# Reading mutations in a minibinder against ribosomal protein bS20

Target, the bacterial small ribosomal subunit protein bS20: MANHLSALKRARQTTKRTATNRANTSSLRTQLRVLRETLEKGDKAAAEQIYRQTVSALDKAIQKGTLHENTASRYKSRLGKRVSAIK

Starting binder, a 68-residue minibinder: SEEEATIAAKLTQMELIKAGVRYLLEQVVKEEPEDGESAAEDERNIAAIMSVLEEELPEQPIAELAAQ

Predicted structure:
Amino acid sequence: MANHLSALKRARQTTKRTATNRANTSSLRTQLRVLRETLEKGDKAAAEQIYRQTVSALDKAIQKGTLHENTASRYKSRLGKRVSAIK
Amino acid sequence: SEEEATIAAKLTQMELIKAGVRYLLEQVVKEEPEDGESAAEDERNIAAIMSVLEEELPEQPIAELAAQ
């Protein structure tokens, strides 16, 4: 049903309005809460997937010169510690 | 159609991955002791990392995907 594309377009136009922002924020906030709980509970598969994406983005940001190598190394060390604790 | 459902599922997964990456980075930067310029620099660093992550994930907007 192509109507969901039209609804998405309308939602973006209406997102400039406060009421629509509230509804969208509530749904996203629920997904974020579940994700945080999954990572905190130590779901190994989810944490490893997110970790790999984060490390890849850190490495590429170094290559682009938009992130300092020392900063990226610090972030990687702390991320690795969190993921290792899930084992 | 099944194609539309598959595209919507991929977009939802991409948003969860981005949220997870941002969450982990926010946790990592908050563990660091403040050293005079940490807050503004941390925000810029997170933004740079998120920008790279968007390049690795498909950049197709939802409207363009549904138009296929």
């Amino acid at each position: 049903m192509a109507n969901h594309l039209s609804a998405l377009k309308r939602a973006r136009q209406t997102t400039k309005r406060t009421a629509t922002n509230r509804a969208n924020t509530s749904s996203l906030r629920t997904q974020l809460r579940v994700l945080r709980e999954t990572l905190e509970k130590g779901d190994k598969a989810a944490a490893e997937q997110i970790y790999r994406q984060t490390v890849s983005a850190l490495d590429k940001a170094i290559q682009k010169g938009t992130l300092h190598e020392n900063t990226a190394s610090r972030y990687k060390s702390r991320l690795g510690k969190r993921v290792s604790a899930i084992k | 159609s099944e194609e539309e459902a598959t595209i919507a599922a991929k977009l939802t997964q991409m948003e969860l991955i981005k949220a997870g990456v941002r969450y982990l980075l926010e946790q990592v930067v908050k563990e660091e002791p403040e050293d005079g310029e940490s807050a503004a620099e941390d925000e810029r660093n997170i933004a740079a990392i998120m920008s790279v992550l968007e390049e690795e994930l498909p950049e197709q907007p939802i409207a363009e995907l549904a138009a296929q």

The site on the target is mostly helical. Its nonpolar side chains include L32, L39, I50, L58 and L79, alongside aromatic Y75, polar Q53 and T54, and basic K60, K64, R78 and R82. The binder meets this surface with two helices and the loop between them.

The structures here are predictions, and every verdict on binding is computed from them rather than measured. Each variant is made from the running best and compared with it.

## 1. L24M

Q: How does the starting design fare with L24M, in binder helix 1?

A: The variant outperforms it in silico and becomes the running best, so M24 is carried forward. Leucine rests against target L39, I50 and L79, and methionine keeps I50 and L79. The binder also repositions, bringing its I7, L11 and L16 against target T15, A19 and L35, respectively, while giving up some contacts elsewhere. The flexible, unbranched methionine may let the helix settle better while keeping this patch nonpolar.

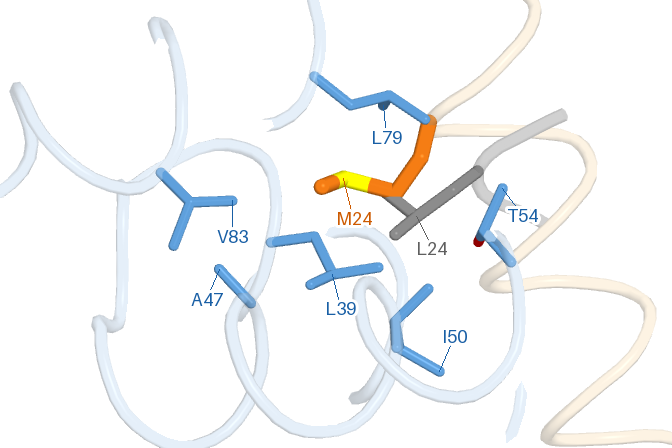
L24M, with the old side chain in gray, the new one in orange, and target L39, A47, I50, T54, L79 and V83 in blue. Only one of the repeated predictions is pictured each time, with dashes for its possible hydrogen bonds; the discussion ignores those that don't recur across predictions.

## 2. L25S

Q: What does L25S do at the next position of helix 1?

A: It is predicted to diminish binding sharply. Leucine covers target T54, which the small, polar serine hardly reaches. The binder moves, its D42 loses a hydrogen bond to target Y75, and its I49 leaves target A57 and L67. Leucine's bulk probably helps seat both helices.

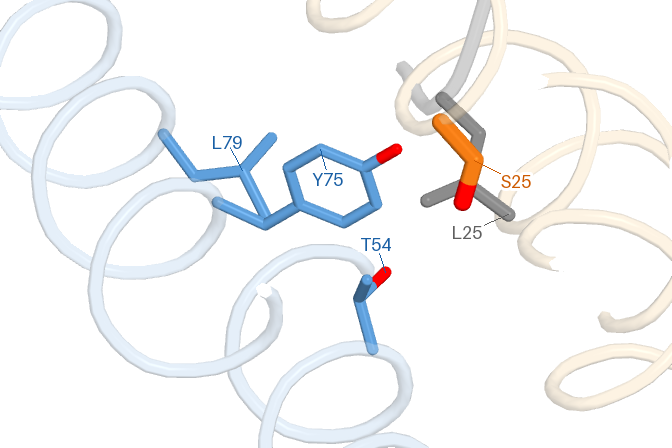
L25S with target T54, Y75 and L79.

## 3. I17T

Q: I17T puts a hydroxyl group on helix 1. What follows?

A: The prediction is essentially unchanged, and the running best keeps I17. Both side chains are beta-branched and lie against target Q53, which may explain the tolerance. Binder L11 loses contact with target A19.

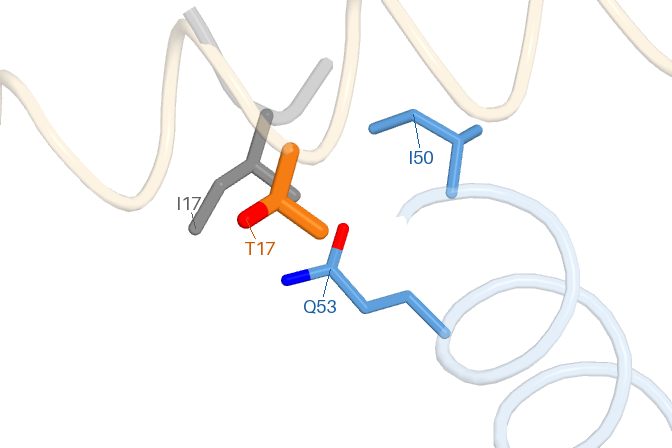
I17T beside target I50 and Q53.

## 4. V52I

Q: What is the effect of V52I, which adds one carbon in helix 2?

A: The calculation disfavors it. Valine touches target K60 and A61, and isoleucine also reaches A57 and K64. However, the binder shifts, and its I7, L11 and L16 part from target T15, A19 and L32. The extra bulk seems to buy local contact at the expense of helix 1.

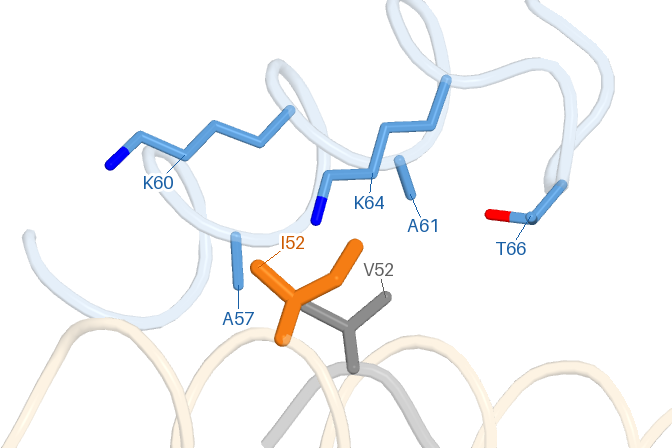
V52I among target A57, K60, A61, K64 and T66.

## 5. A48K

Q: How does A48K, a positive charge on helix 2, compare with the running best?

A: It comes out level in silico and is not kept. Lysine preserves alanine's contact with T66 in the target's loop and adds a hydrogen bond to that residue's backbone. Losses elsewhere, including the salt bridge from binder E32 to target R74, may offset the gain.

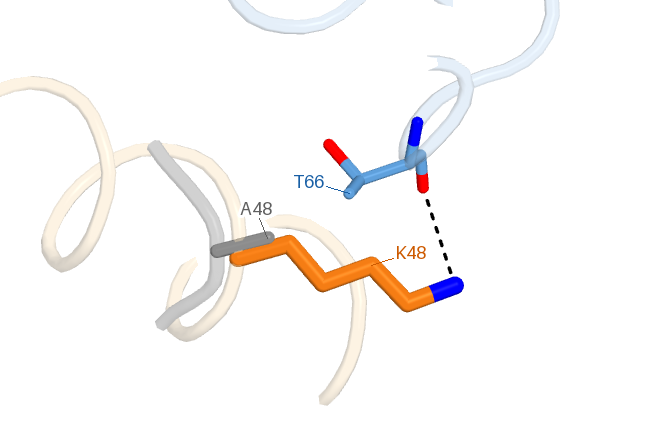
A48K next to target T66.

## 6. A48V

Q: What happens with A48V at the same position?

A: The predicted effect is neutral, so A48 stays. Valine also leans on target T66. Contact with target A57 passes from binder I49 to V52, and binder E56 trades its salt bridge with target K60 for a hydrogen bond to target S56. These exchanges appear to balance.

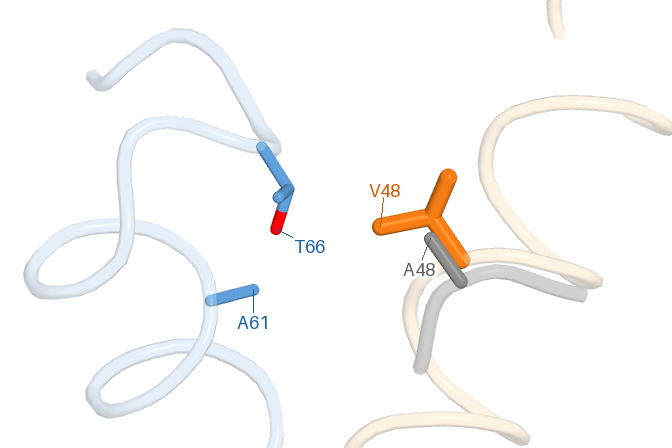
A48V with target A61 and T66.

## 7. G20S

Q: G20S adds a side chain in helix 1. How does it fare?

A: This variant underperforms in silico. Glycine only grazes target L35, L39 and I50, whereas serine presses against L35 and I50. Meanwhile, binder V21 loses target Q53, and binder Y23 loses its packing against target E40. A hydroxyl is probably ill suited to this tight, nonpolar space and may displace its neighbors.

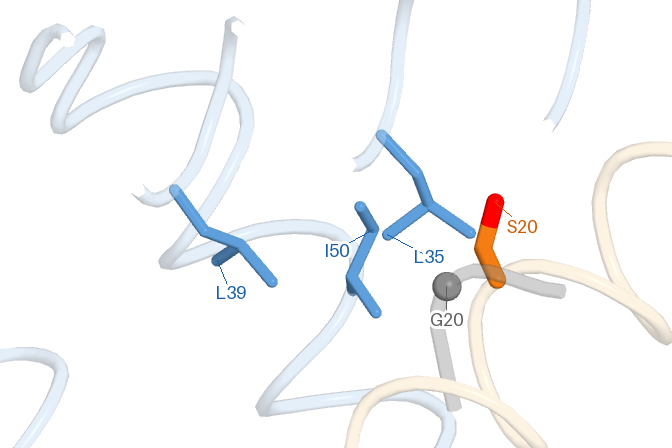
G20S facing target L35, L39 and I50.

## 8. V21N

Q: What comes of V21N, which places an amide on helix 1?

A: The predicted effect is strongly negative. Valine nestles against target Q53 and T54, while asparagine offers only a hydrogen bond to Q53. The binder moves, and although it gains backbone hydrogen bonds with target R78, its I7, L11 and L16 lose contacts. The new polar bonds apparently cannot replace valine's nonpolar fit.

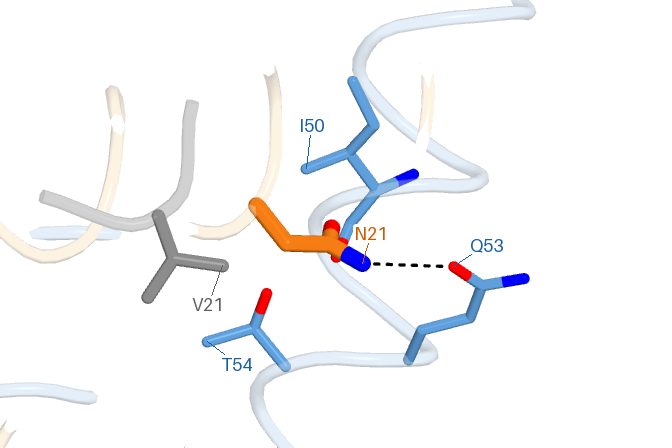
V21N with target I50, Q53 and T54.

## 9. E31D

Q: What does E31D change near the end of helix 1?

A: The calculation shows no real preference, and E31 remains. The shorter aspartate loses glutamate's packing against target R82 but retains the salt bridge, suggesting that side-chain length matters little here.

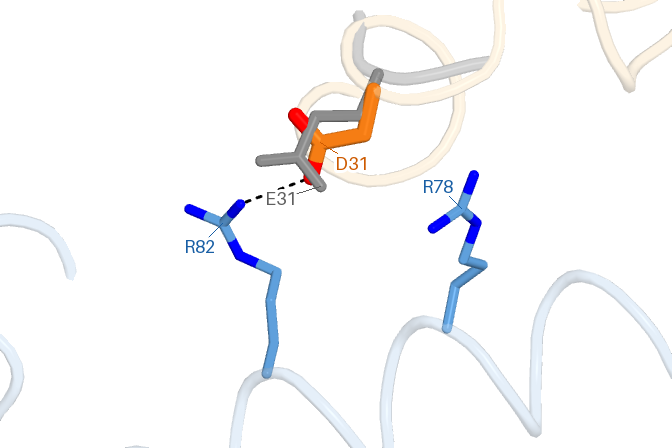
E31D near target R78 and R82.

## 10. T12I

Q: How does the design respond to T12I in helix 1?

A: Predicted binding holds steady, and the mutation is set aside. Isoleucine sits against target L28 just as threonine does. It finds no new partner, which may be why its greater hydrophobicity brings no advantage.

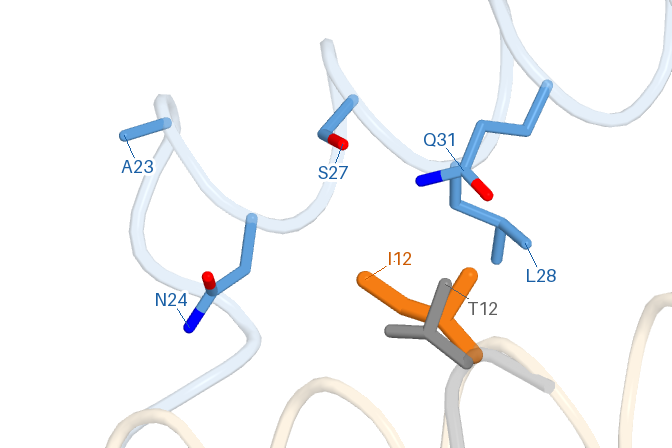
T12I with target A23, N24, S27, L28 and Q31.

## 11. E37Q

Q: E37Q removes a charge from the binder's loop. What is the result?

A: The variant roughly matches the running best in silico and is not adopted. Glutamate forms a hydrogen bond to target T71 and a salt bridge with target R74, whereas glutamine makes no lasting contact. Those interactions seem dispensable, perhaps because water competes for them.

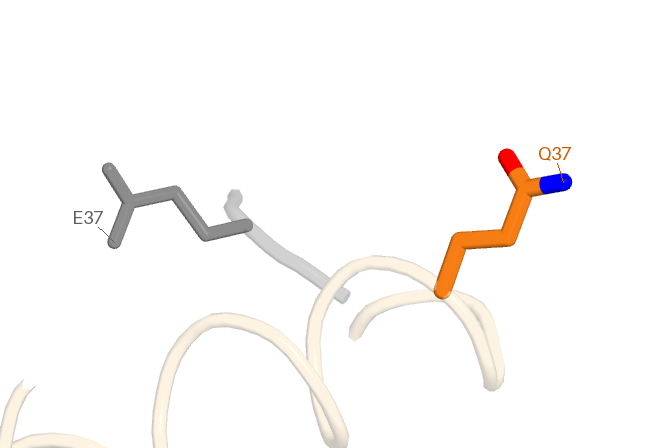
E37Q, with the old binder overlaid on the new pose and no target residue near enough to draw.

## 12. E32Q

Q: What about E32Q, also in the loop?

A: There is little predicted change, so E32 stays. Its salt bridges with target R74 and R78 give way to a hydrogen bond from glutamine to R78. Binder D35 picks up a salt bridge with R78, possibly compensating.

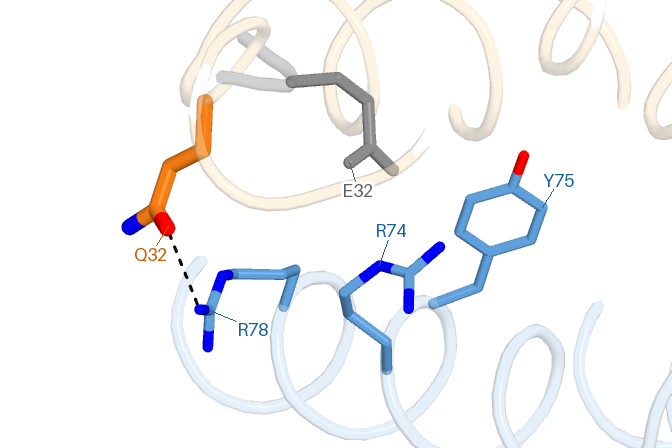
E32Q beside target R74, Y75 and R78.

## 13. E3D

Q: How does E3D, at the start of helix 1, affect the design?

A: The calculation is indifferent, and E3 is retained. Neither acid holds a stable contact with the target in this comparison, so shortening it plausibly has little to disturb.

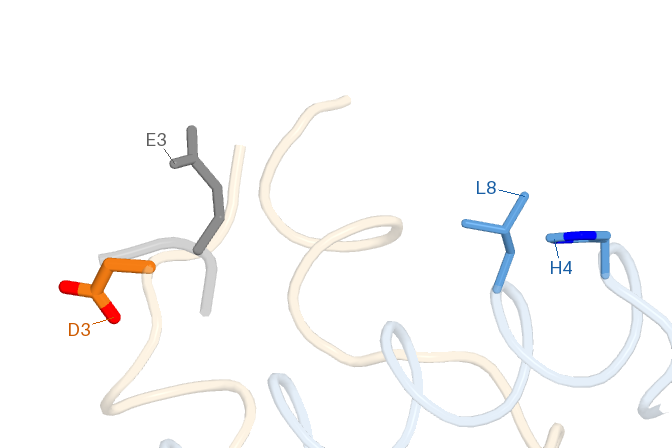
E3D with target H4 and L8.

## 14. A48I

Q: What does A48I, a larger nonpolar side chain on helix 2, bring?

A: Its predicted effect is negligible, and it is not carried forward. Isoleucine touches target T66, as alanine, lysine and valine do. Their similar outcomes suggest that this position has room to spare and little chemical preference.

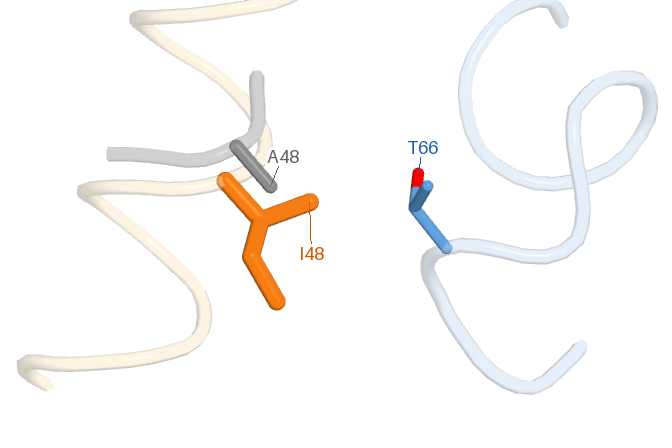
A48I next to target T66.

## 15. L11V

Q: What happens when L11V shortens a side chain in helix 1?

A: Binding is predicted to stay about the same, and L11 remains. Leucine lies against target K16 and A19, while valine merely brushes target A19, T20 and A23. Close packing here appears to contribute little.

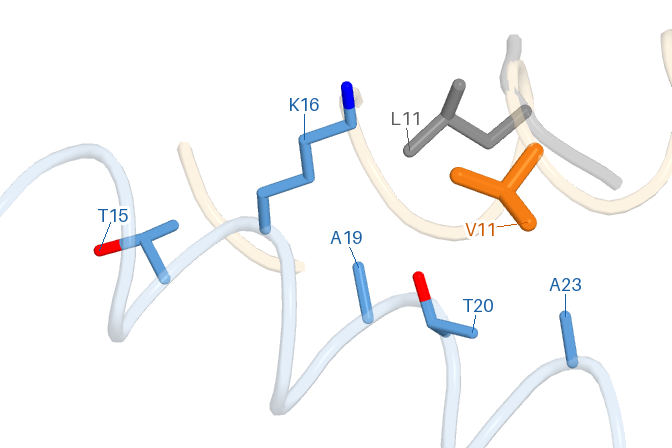
L11V with target T15, K16, A19, T20 and A23.

## 16. P61I

Q: How does P61I, late in helix 2, fare?

A: It is predicted to boost binding and joins M24 in the running best. Neither residue makes a stable target contact, and as the binder shifts, its I7 loses target T15, so the contacts do not explain the gain. One possibility is that replacing proline, which lacks a backbone amide hydrogen, makes the helix more regular.

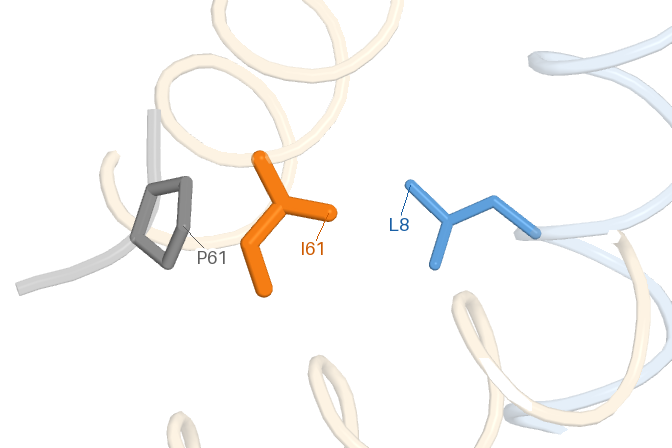
P61I and target L8, with the old binder overlaid on the new pose.

## 17. I17T

Q: What does I17T do in a binder that carries M24 and I61?

A: Here the calculation favors it, and T17 is kept. Threonine maintains isoleucine's contact with target Q53. Farther along helix 1, binder E3 gains target T14, and binder I7 gains target T14 and T18. These distant contacts may account for the benefit. Because the same mutation is neutral in variant 3, its effect seems to depend on the background that P61I creates.

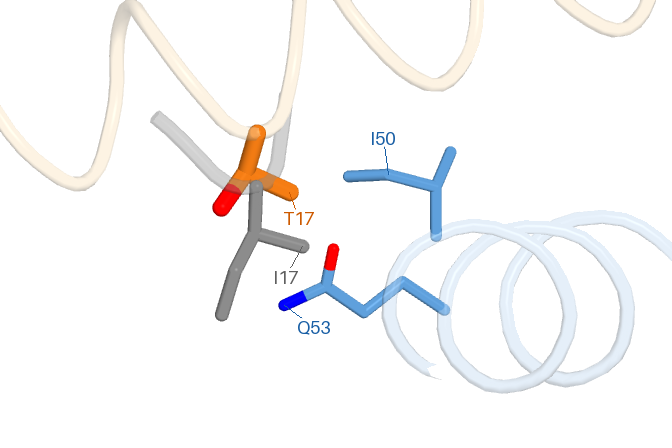
I17T with target I50 and Q53.

## The final design and what bS20 wants

The overall best design carries L24M+P61I+I17T. It outperforms the start in silico by a wide margin, and its interface is predicted with confidence.

Final sequence: SEEEATIAAKLTQMELTKAGVRYMLEQVVKEEPEDGESAAEDERNIAAIMSVLEEELPEQIIAELAAQ

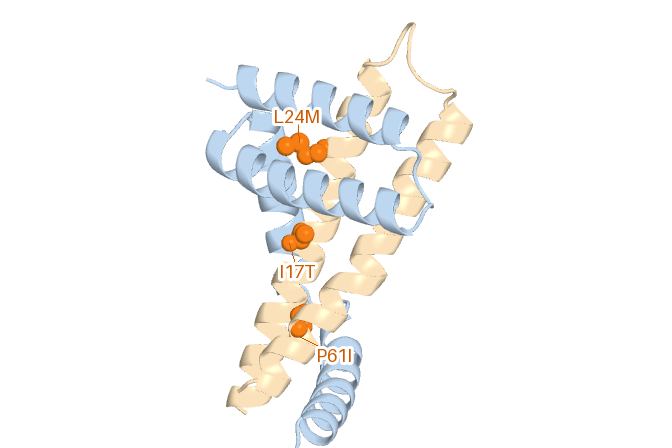
The whole final complex, with the target in pale blue, the binder in pale orange, and the side chains of L24M+P61I+I17T as orange spheres.

The predictions favor a nonpolar center on binder helix 1. Methionine is preferred to leucine at position 24, against target A47, I50 and L79. Binder V21 and L25 cover target T54, while binder V28 and V29 meet target Y75. On helix 2, binder I49 lies against target A57, L58, L67 and Y75, and binder D42 and N45 form hydrogen bonds to Y75. Binder positions 28, 29, 42, 45 and 49 are untested, so their importance is inferred from contacts alone.

Around this center, binder acids pair with target bases: E31 with R82, E32 with R74 and R78, E55 with K64, E56 with K60 and K64, and E59 with R12. The calculation tolerates single conservative changes at binder positions 31, 32 and 37, and no mutation tried at 3, 11, 12 or 48 makes a clear difference. It prefers isoleucine to proline at binder position 61 and, with that in place, threonine at 17.

Above all, the predictions favor keeping nonpolar side chains at binder positions 21 and 25, where the polar replacements are the most costly. They also favor glycine over serine at 20 and valine over isoleucine at 52, so added bulk at those positions is best avoided even when it creates new local contacts.